Nanobody substitutions against an iron-only hydrogenase system regulator

The target is a bacterial iron-only hydrogenase system regulator, or possibly one domain of it.

Target sequence: MDLRIAIVGIIVEDIKVSDKVNEVLHEYSQYIEGRMGLPKVDENVNVISIVMKAPQDEISAMTGKIGMIENVNCKAVYSRA

The binder is a nanobody of 122 residues, numbered sequentially along its chain.

Starting design: QVQLVESGGGSVQAGGSLRLSCAASGSTISIYTVGWYRQAPGKQRELVAAITLLGKPFYADFVKGRFTISRDNAKNTVYLQMNSLKPEDTAVYYCKALNLESPELPGPNEYWGQGTQVTVSS

In silico complex, binder last:
Amino acid sequence: MDLRIAIVGIIVEDIKVSDKVNEVLHEYSQYIEGRMGLPKVDENVNVISIVMKAPQDEISAMTGKIGMIENVNCKAVYSRA
Amino acid sequence: QVQLVESGGGSVQAGGSLRLSCAASGSTISIYTVGWYRQAPGKQRELVAAITLLGKPFYADFVKGRFTISRDNAKNTVYLQMNSLKPEDTAVYYCKALNLESPELPGPNEYWGQGTQVTVSS
């Protein structure tokens, strides 16, 4: 099983959905190597950056679940390996 | 730019089935994670099902095994097979495509279809 390394950026543009985002992050916590959060970067904007080490299916599933939450932008940047 | 067109909606009796299609043009659907949402009058829009670009599906709890999302990249289309339909499934269904893993361009990387009506009568 090939593990991938990715940086996942998450921009939450409605603070009322932050709990939903955090619930998904807890579901994938075994794969999260590090996390940085900056609340209130703008009036209704929270930013979360995470480093994952996981199979690509799990990274895509987590980013998919988060990205489908309305008012949340989510992107993964994979290592070149 | 991708453009999405939903089809397959209509009226059906409770217990019946419908298959919704989300056909993409202007770009390949293969690079997108795609979700189906629904909105009934006076209700908030809610996620029904989604499928990652790698083909892994996930569903809202209310689906309870009645719906199946699938993708056919060769036909540039994502499907929602809806079985055992109930009157509470009546809504406008929308598909959304998200670019979660491709290089960034300025602006939002989500695209919506215009919706298809599903009506389930008892």

The site centres on the target helix running from Q56 to M68, together with a neighbouring strand that carries K75 and Y78. At the start, the binder's CDR2 lies along the helix, its CDR3 reaches the strand, and its T33, Y37, L47 and A50 gather around target M68. All structures and binding outcomes here are computed predictions, and none is measured.

1. Problem: Assess whether T52D+S102P damages binding. Solution: It doesn't; predicted binding improves. In CDR2, T52 only rests against target S60, whereas D52 forms a salt bridge with target K65 and a hydrogen bond with Y28, and touches A61, despite the like charge of E27 nearby. In CDR3, S102 grazes target K75, while P102 lies against Y78. The pose shifts, and binder R45 gives up its salt bridge to target E70. The new polar pairing plausibly helps, though neither substitution is tested alone. Both are carried forward.

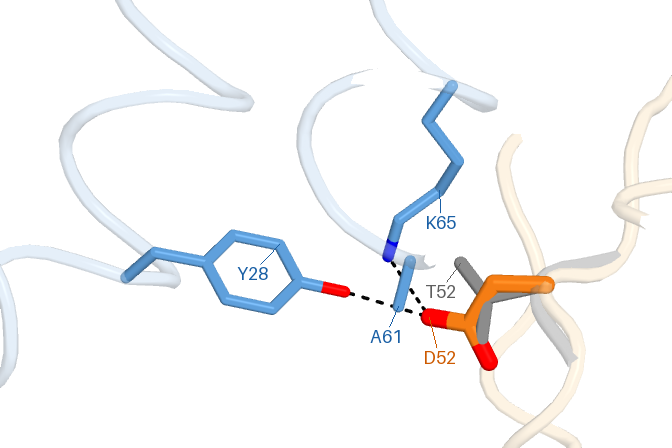
T52D near target Y28, A61 and K65, with the old binder laid onto the new pose; in close-ups the old side chain is gray, the new one orange and target residues blue. Throughout, dashed lines are the polar contacts of just the one model drawn; only those that persist from model to model count as bonds in the text.

2. Problem: Does D52F+P102W bring stronger binding than the best design so far? Solution: No, predicted binding weakens sharply, and no reliable pose emerges. Phenylalanine cannot reproduce the bonds from binder D52 to target K65 and Y28, and tryptophan is far bulkier than the proline beside target Y78. Either could be responsible.

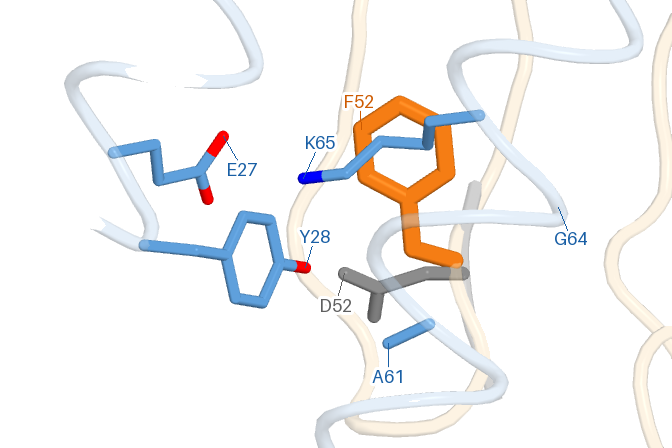
D52F laid onto the earlier pose, with target E27, Y28 and K65.

3. Problem: What is the net effect of D52S+L100I? Solution: A large loss in predicted binding, with no dependable placement of the binder. Serine removes the charge that pairs with target K65. Isoleucine branches closer to the backbone than leucine, which may spoil the fit of CDR3 position 100 against target T63 and C74. The effects cannot be separated.

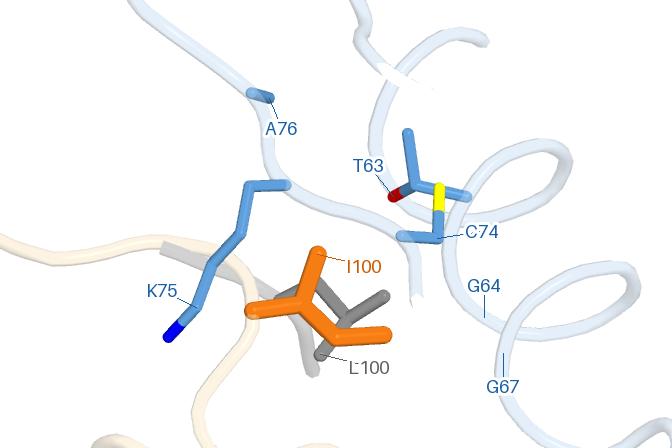
L100I with target T63, C74 and K75.

4. Problem: Would F58Y help or hurt the interaction? Solution: Neither, really; predicted binding is about the same. In the shifted pose, CDR2 residue F58 touches target K20, E23, V24 and I69. Tyrosine keeps only K20, which suggests that the other contacts contribute little. The design keeps F58.

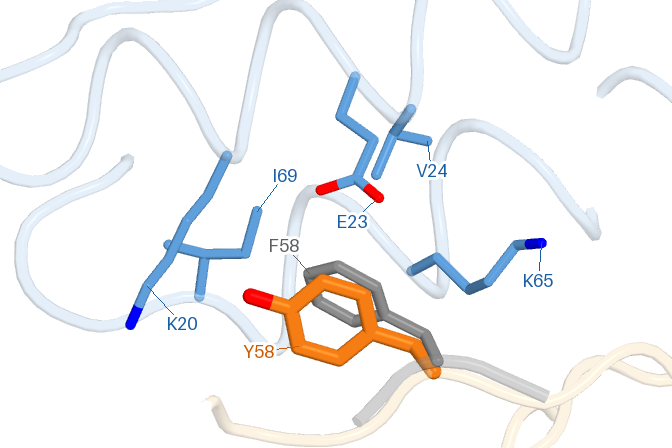
F58Y with target K20, E23, V24 and I69.

5. Problem: Assess whether L54I+K96M damages binding. Solution: It does; predicted binding suffers badly, and the model finds no convincing pose. CDR2 residue L54 lies against target D57, E58 and A61, and CDR3 residue K96 against target M68. One substitution alters branching and the other removes a charge, so similar size does not appear to be enough in at least one of these positions.

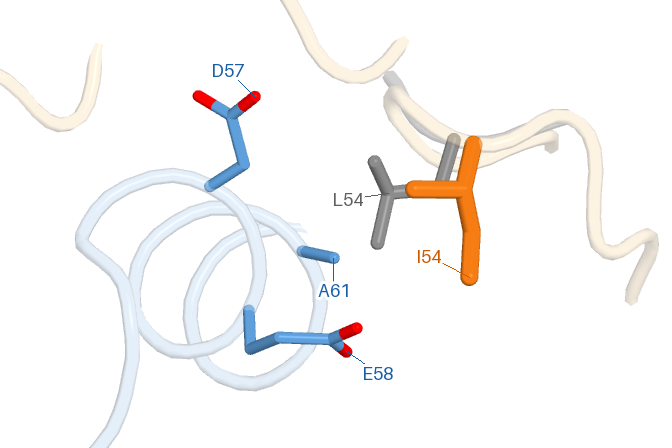
L54I laid onto the earlier pose, with target D57, E58 and A61.

6. Problem: Does L54E+L100N bring stronger binding? Solution: No, it is predicted to be far weaker. Binder E54 puts a negative charge near target E58, where leucine offered a neutral surface. Binder N100 hydrogen-bonds to the backbone of target C74 but loses leucine's packing with T63 and C74. Repulsion and lost nonpolar contact probably outweigh the new bond.

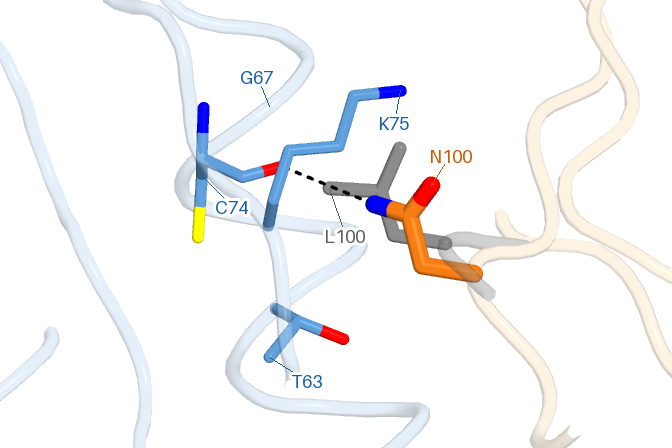
L100N with target T63, C74 and K75.

7. Problem: What is the net effect of L100R+P103Y? Solution: A net loss in predicted binding. Binder R100 trades leucine's fit against target T63 and C74 for a positive charge close to K75. Further along CDR3, P103 touches target Y78, whereas Y103 finds no lasting partner. Both changes look unfavourable, although binder L98 gains contact with target M68.

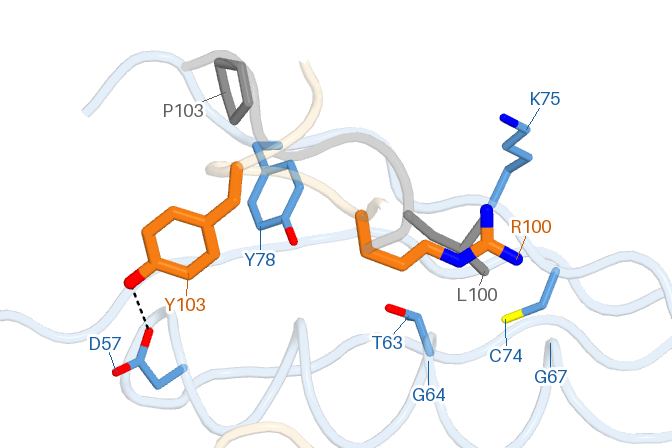
L100R+P103Y with target T63, C74, K75 and Y78.

8. Problem: Would T33W help or hurt? Solution: It is predicted to hurt greatly, leaving no trustworthy pose. CDR1 residue T33 sits against target G64, K65 and M68. Because glycine has no side chain, the binder can come very close to the helix here, and a tryptophan probably cannot fit in the gap.

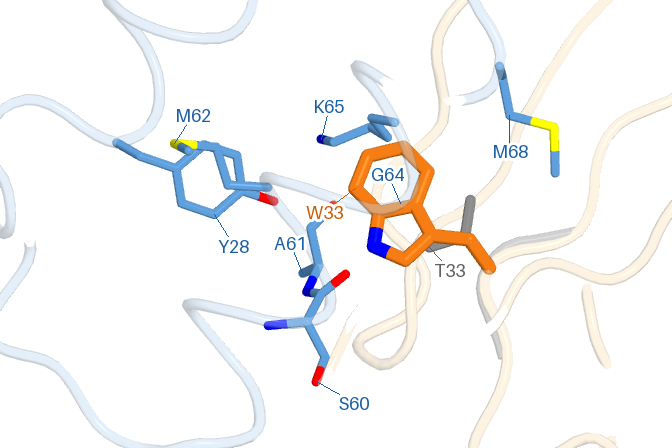
T33W laid onto the earlier pose, with target G64, K65 and M68.

9. Problem: Assess whether L98S damages binding. Solution: It does; predicted binding falls steeply and the pose becomes uncertain. CDR3 residue L98 covers target G64 and G67, a flat stretch of helix without side chains. Serine is likely too small and polar to cover that surface.

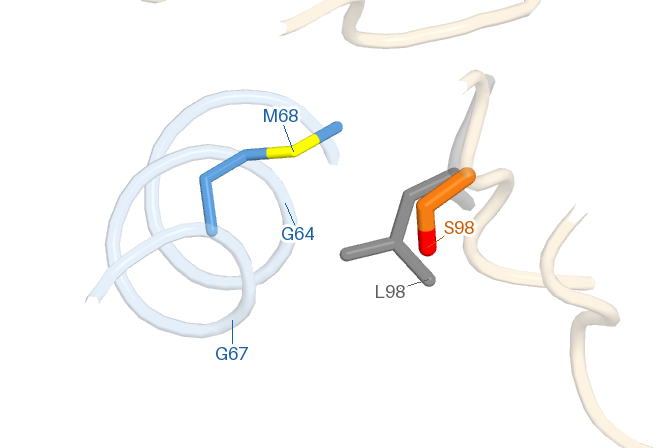
L98S with target G64, G67 and M68.

10. Problem: Does T33Y bring stronger binding? Solution: No, predicted binding is much weaker, again without a credible pose. Tyrosine retains a hydroxyl group but carries it on a large ring. Together with T33W, this suggests that the space beside target G64, K65 and M68 is too tight for an aromatic side chain.

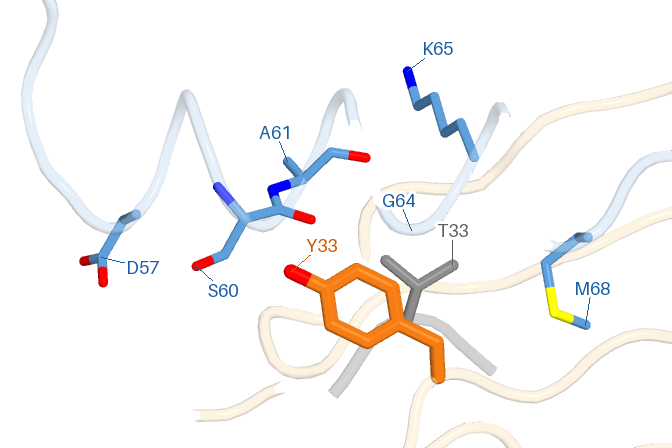
T33Y with target G64, K65 and M68.

11. Problem: What is the net effect of L98F+L105F? Solution: A net gain in predicted binding. Binder F98 covers target G64 and G67 as leucine did, and its flat ring may suit them better. CDR3 position 105 has no consistent target contact before or after. Elsewhere, binder K96 gains a hydrogen bond to the backbone of target G67, binder F58 reaches target K65, and binder L100 reaches target K75. F98 is the more direct explanation, but an indirect effect of F105 remains possible. Both are carried forward.

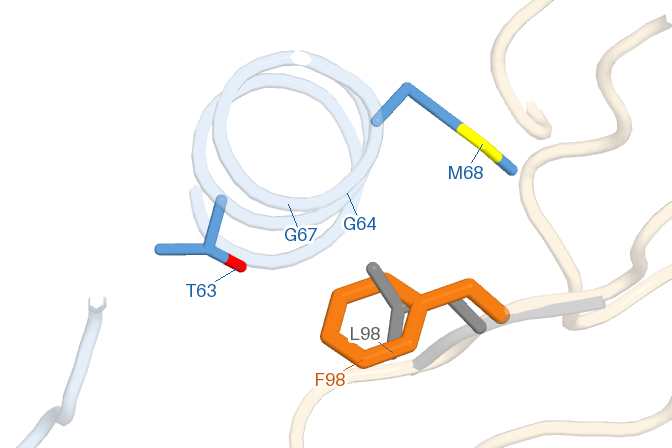
L98F with target T63, G64, G67 and M68.

12. Problem: Would P57E+N99H help or hurt? Solution: Neither, really; predicted binding holds about level. CDR2 position 57 makes no sustained target contact with either residue, and CDR3 position 99 only brushes target S60 in both forms. Some contacts shift elsewhere, but these peripheral positions seem tolerant. Neither substitution is kept.

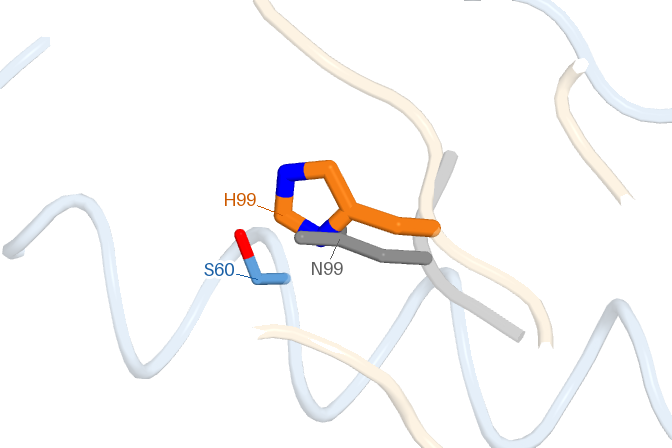
N99H with target S60.

13. Problem: Assess whether K96S damages binding. Solution: It does; predicted binding suffers severely, with no settled pose. Binder K96 runs alongside target M68 and hydrogen-bonds to the backbone of G67. Serine is probably too short for either role. The earlier variant containing K96M also fares poorly, which hints that the charged tip matters as well as length, although it carries a second substitution.

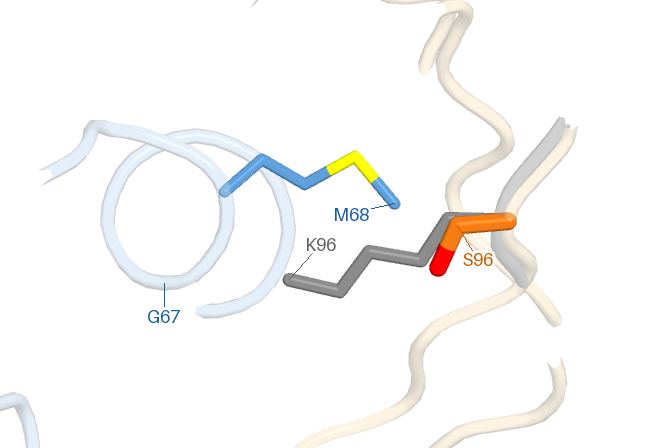
K96S with target G67 and M68.

14. Problem: Does D52R+P103M bring stronger binding? Solution: No, predicted binding drops heavily and the binder cannot be placed reliably. Arginine might seem a match for target E27, but it replaces the salt bridge to K65 with a likely repulsion and adds bulk. Methionine removes the rigid proline beside target Y78, so the loss cannot be assigned to charge reversal alone.

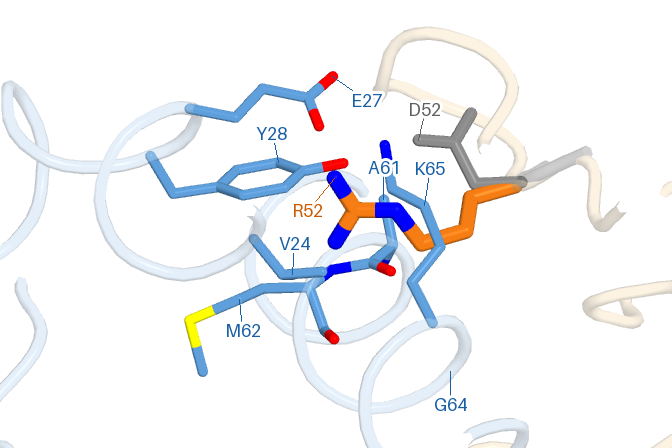
D52R laid onto the earlier pose, with target E27, Y28 and K65.

15. Problem: What is the net effect of L53P+F98L? Solution: A large net loss in predicted binding. CDR2 residue L53 touches target D57, S60 and A61, but proline keeps only A61, and neighbouring binder L54 loses target D57 and A61. Binder L98 still covers target G64 and G67, though the hydrogen bond from binder K96 disappears. Since leucine serves at 98 in earlier designs, a disturbed CDR2 is the likelier main cause.

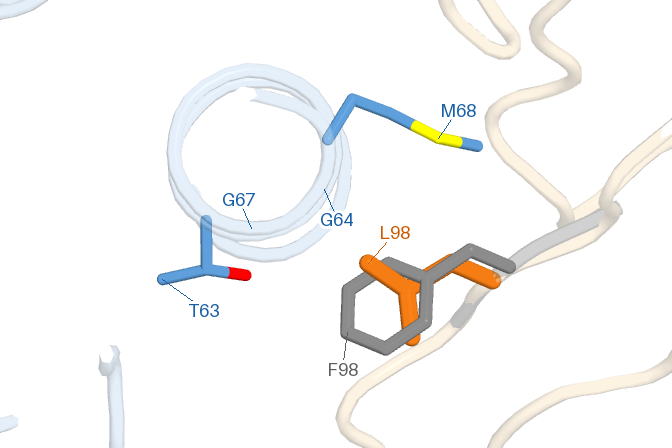
F98L with target T63, G64, G67 and M68.

16. Problem: Would P103Y help or hurt? Solution: It hurts predicted binding. Binder P103 rests on target Y78, while tyrosine meets target Q56 instead. Proline may both supply a compact contact and hold the CDR3 loop in shape. This isolated result suggests that P103Y also contributes to the loss seen with L100R+P103Y.

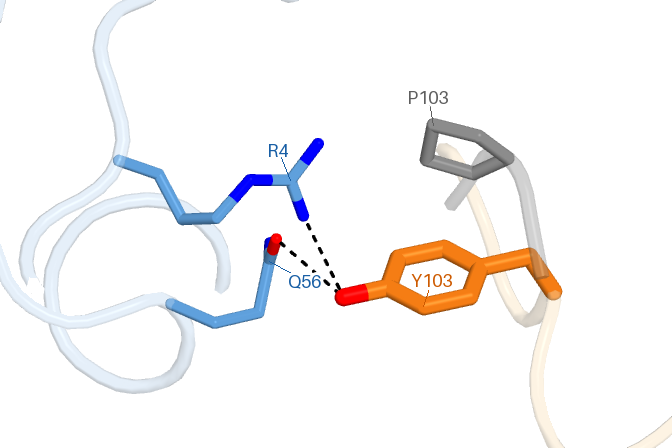
P103Y with target R4 and Q56, the old binder laid onto the new pose.

17. Problem: Assess whether A50V+L53P damages binding. Solution: It does; predicted binding is far poorer, and no pose is well supported. CDR2 residue A50 sits against target M68, where valine may crowd it. Proline again replaces the leucine that spans target D57, S60 and A61. Both variants containing L53P fare badly, so this one says little about valine itself.

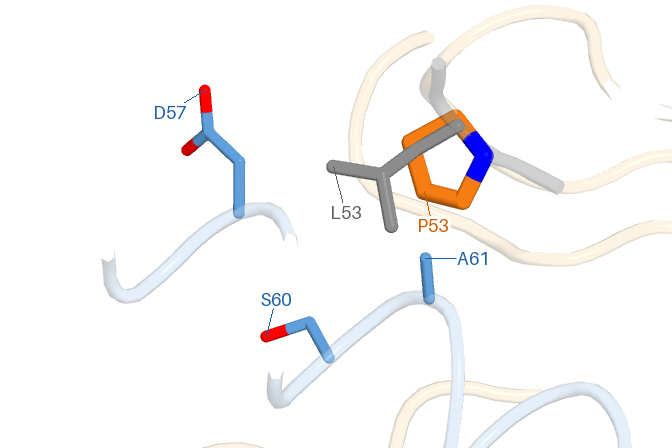
L53P with target D57, S60 and A61.

18. Problem: Does F58I bring stronger binding? Solution: Yes, stronger binding is predicted. Binder F58 touches target K20, K65 and I69, while isoleucine keeps only K65. Binder F98 gains target M68, but binder K56 loses its salt bridge to target E58 and binder K96 its hydrogen bond to target G67. The contacts do not clearly explain the gain; a smaller side chain may let the surfaces settle together better. The substitution is carried forward.

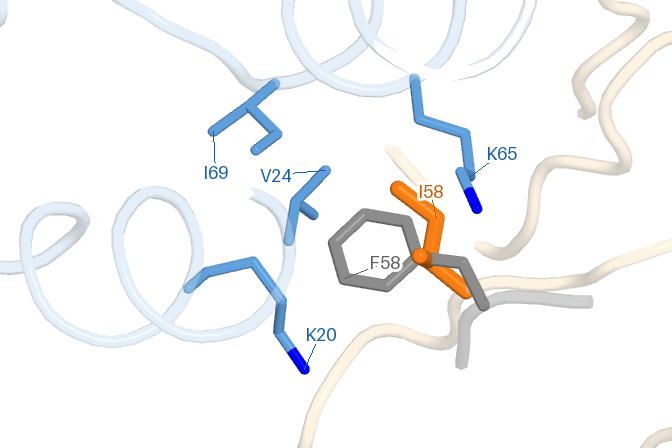
F58I with target K20, V24, K65 and I69.

The best design overall combines T52D, F58I, L98F, S102P and L105F. It is predicted to bind far better than the starting design, and its interface is modelled with confidence.

Final design: QVQLVESGGGSVQAGGSLRLSCAASGSTISIYTVGWYRQAPGKQRELVAAIDLLGKPIYADFVKGRFTISRDNAKNTVYLQMNSLKPEDTAVYYCKAFNLEPPEFPGPNEYWGQGTQVTVSS

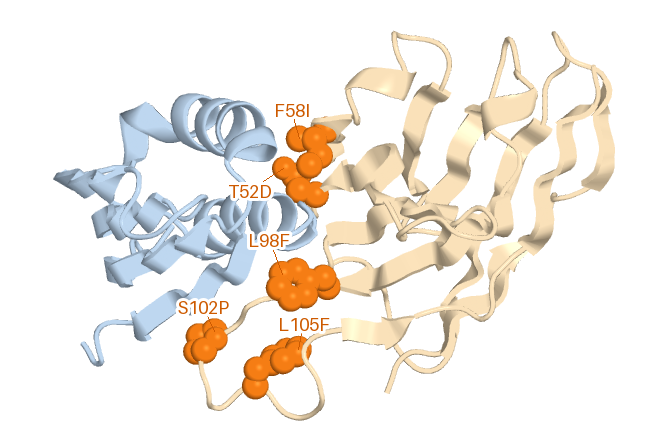
The final complex, with the target pale blue, the binder pale orange and side chains that differ from the start as orange spheres.

The predictions favor a binder that fits closely around the target helix bearing G64, K65, G67 and M68. They favor a small side chain such as threonine at binder position 33, a large nonpolar one such as phenylalanine at 98 over the glycines, and a long lysine at 96 beside the methionine, which binder Y37, L47 and A50 also surround. Aspartate at binder position 52 suits target K65 and Y28, and isoleucine does better than phenylalanine at 58. The favored designs keep leucines at 53 and 54 against the start of the helix, leucine at 100 against target T63 and C74, and prolines at 102 and 103 near target Y78, though much of that evidence comes from paired substitutions.

The predictions argue against aromatic bulk at binder position 33, serine at 96 or 98, and tyrosine at 103. Less directly, they also disfavor proline at 53 and charges that match their target neighbours: positive at 52 near K65, negative at 54 near E58, and positive at 100 near K75.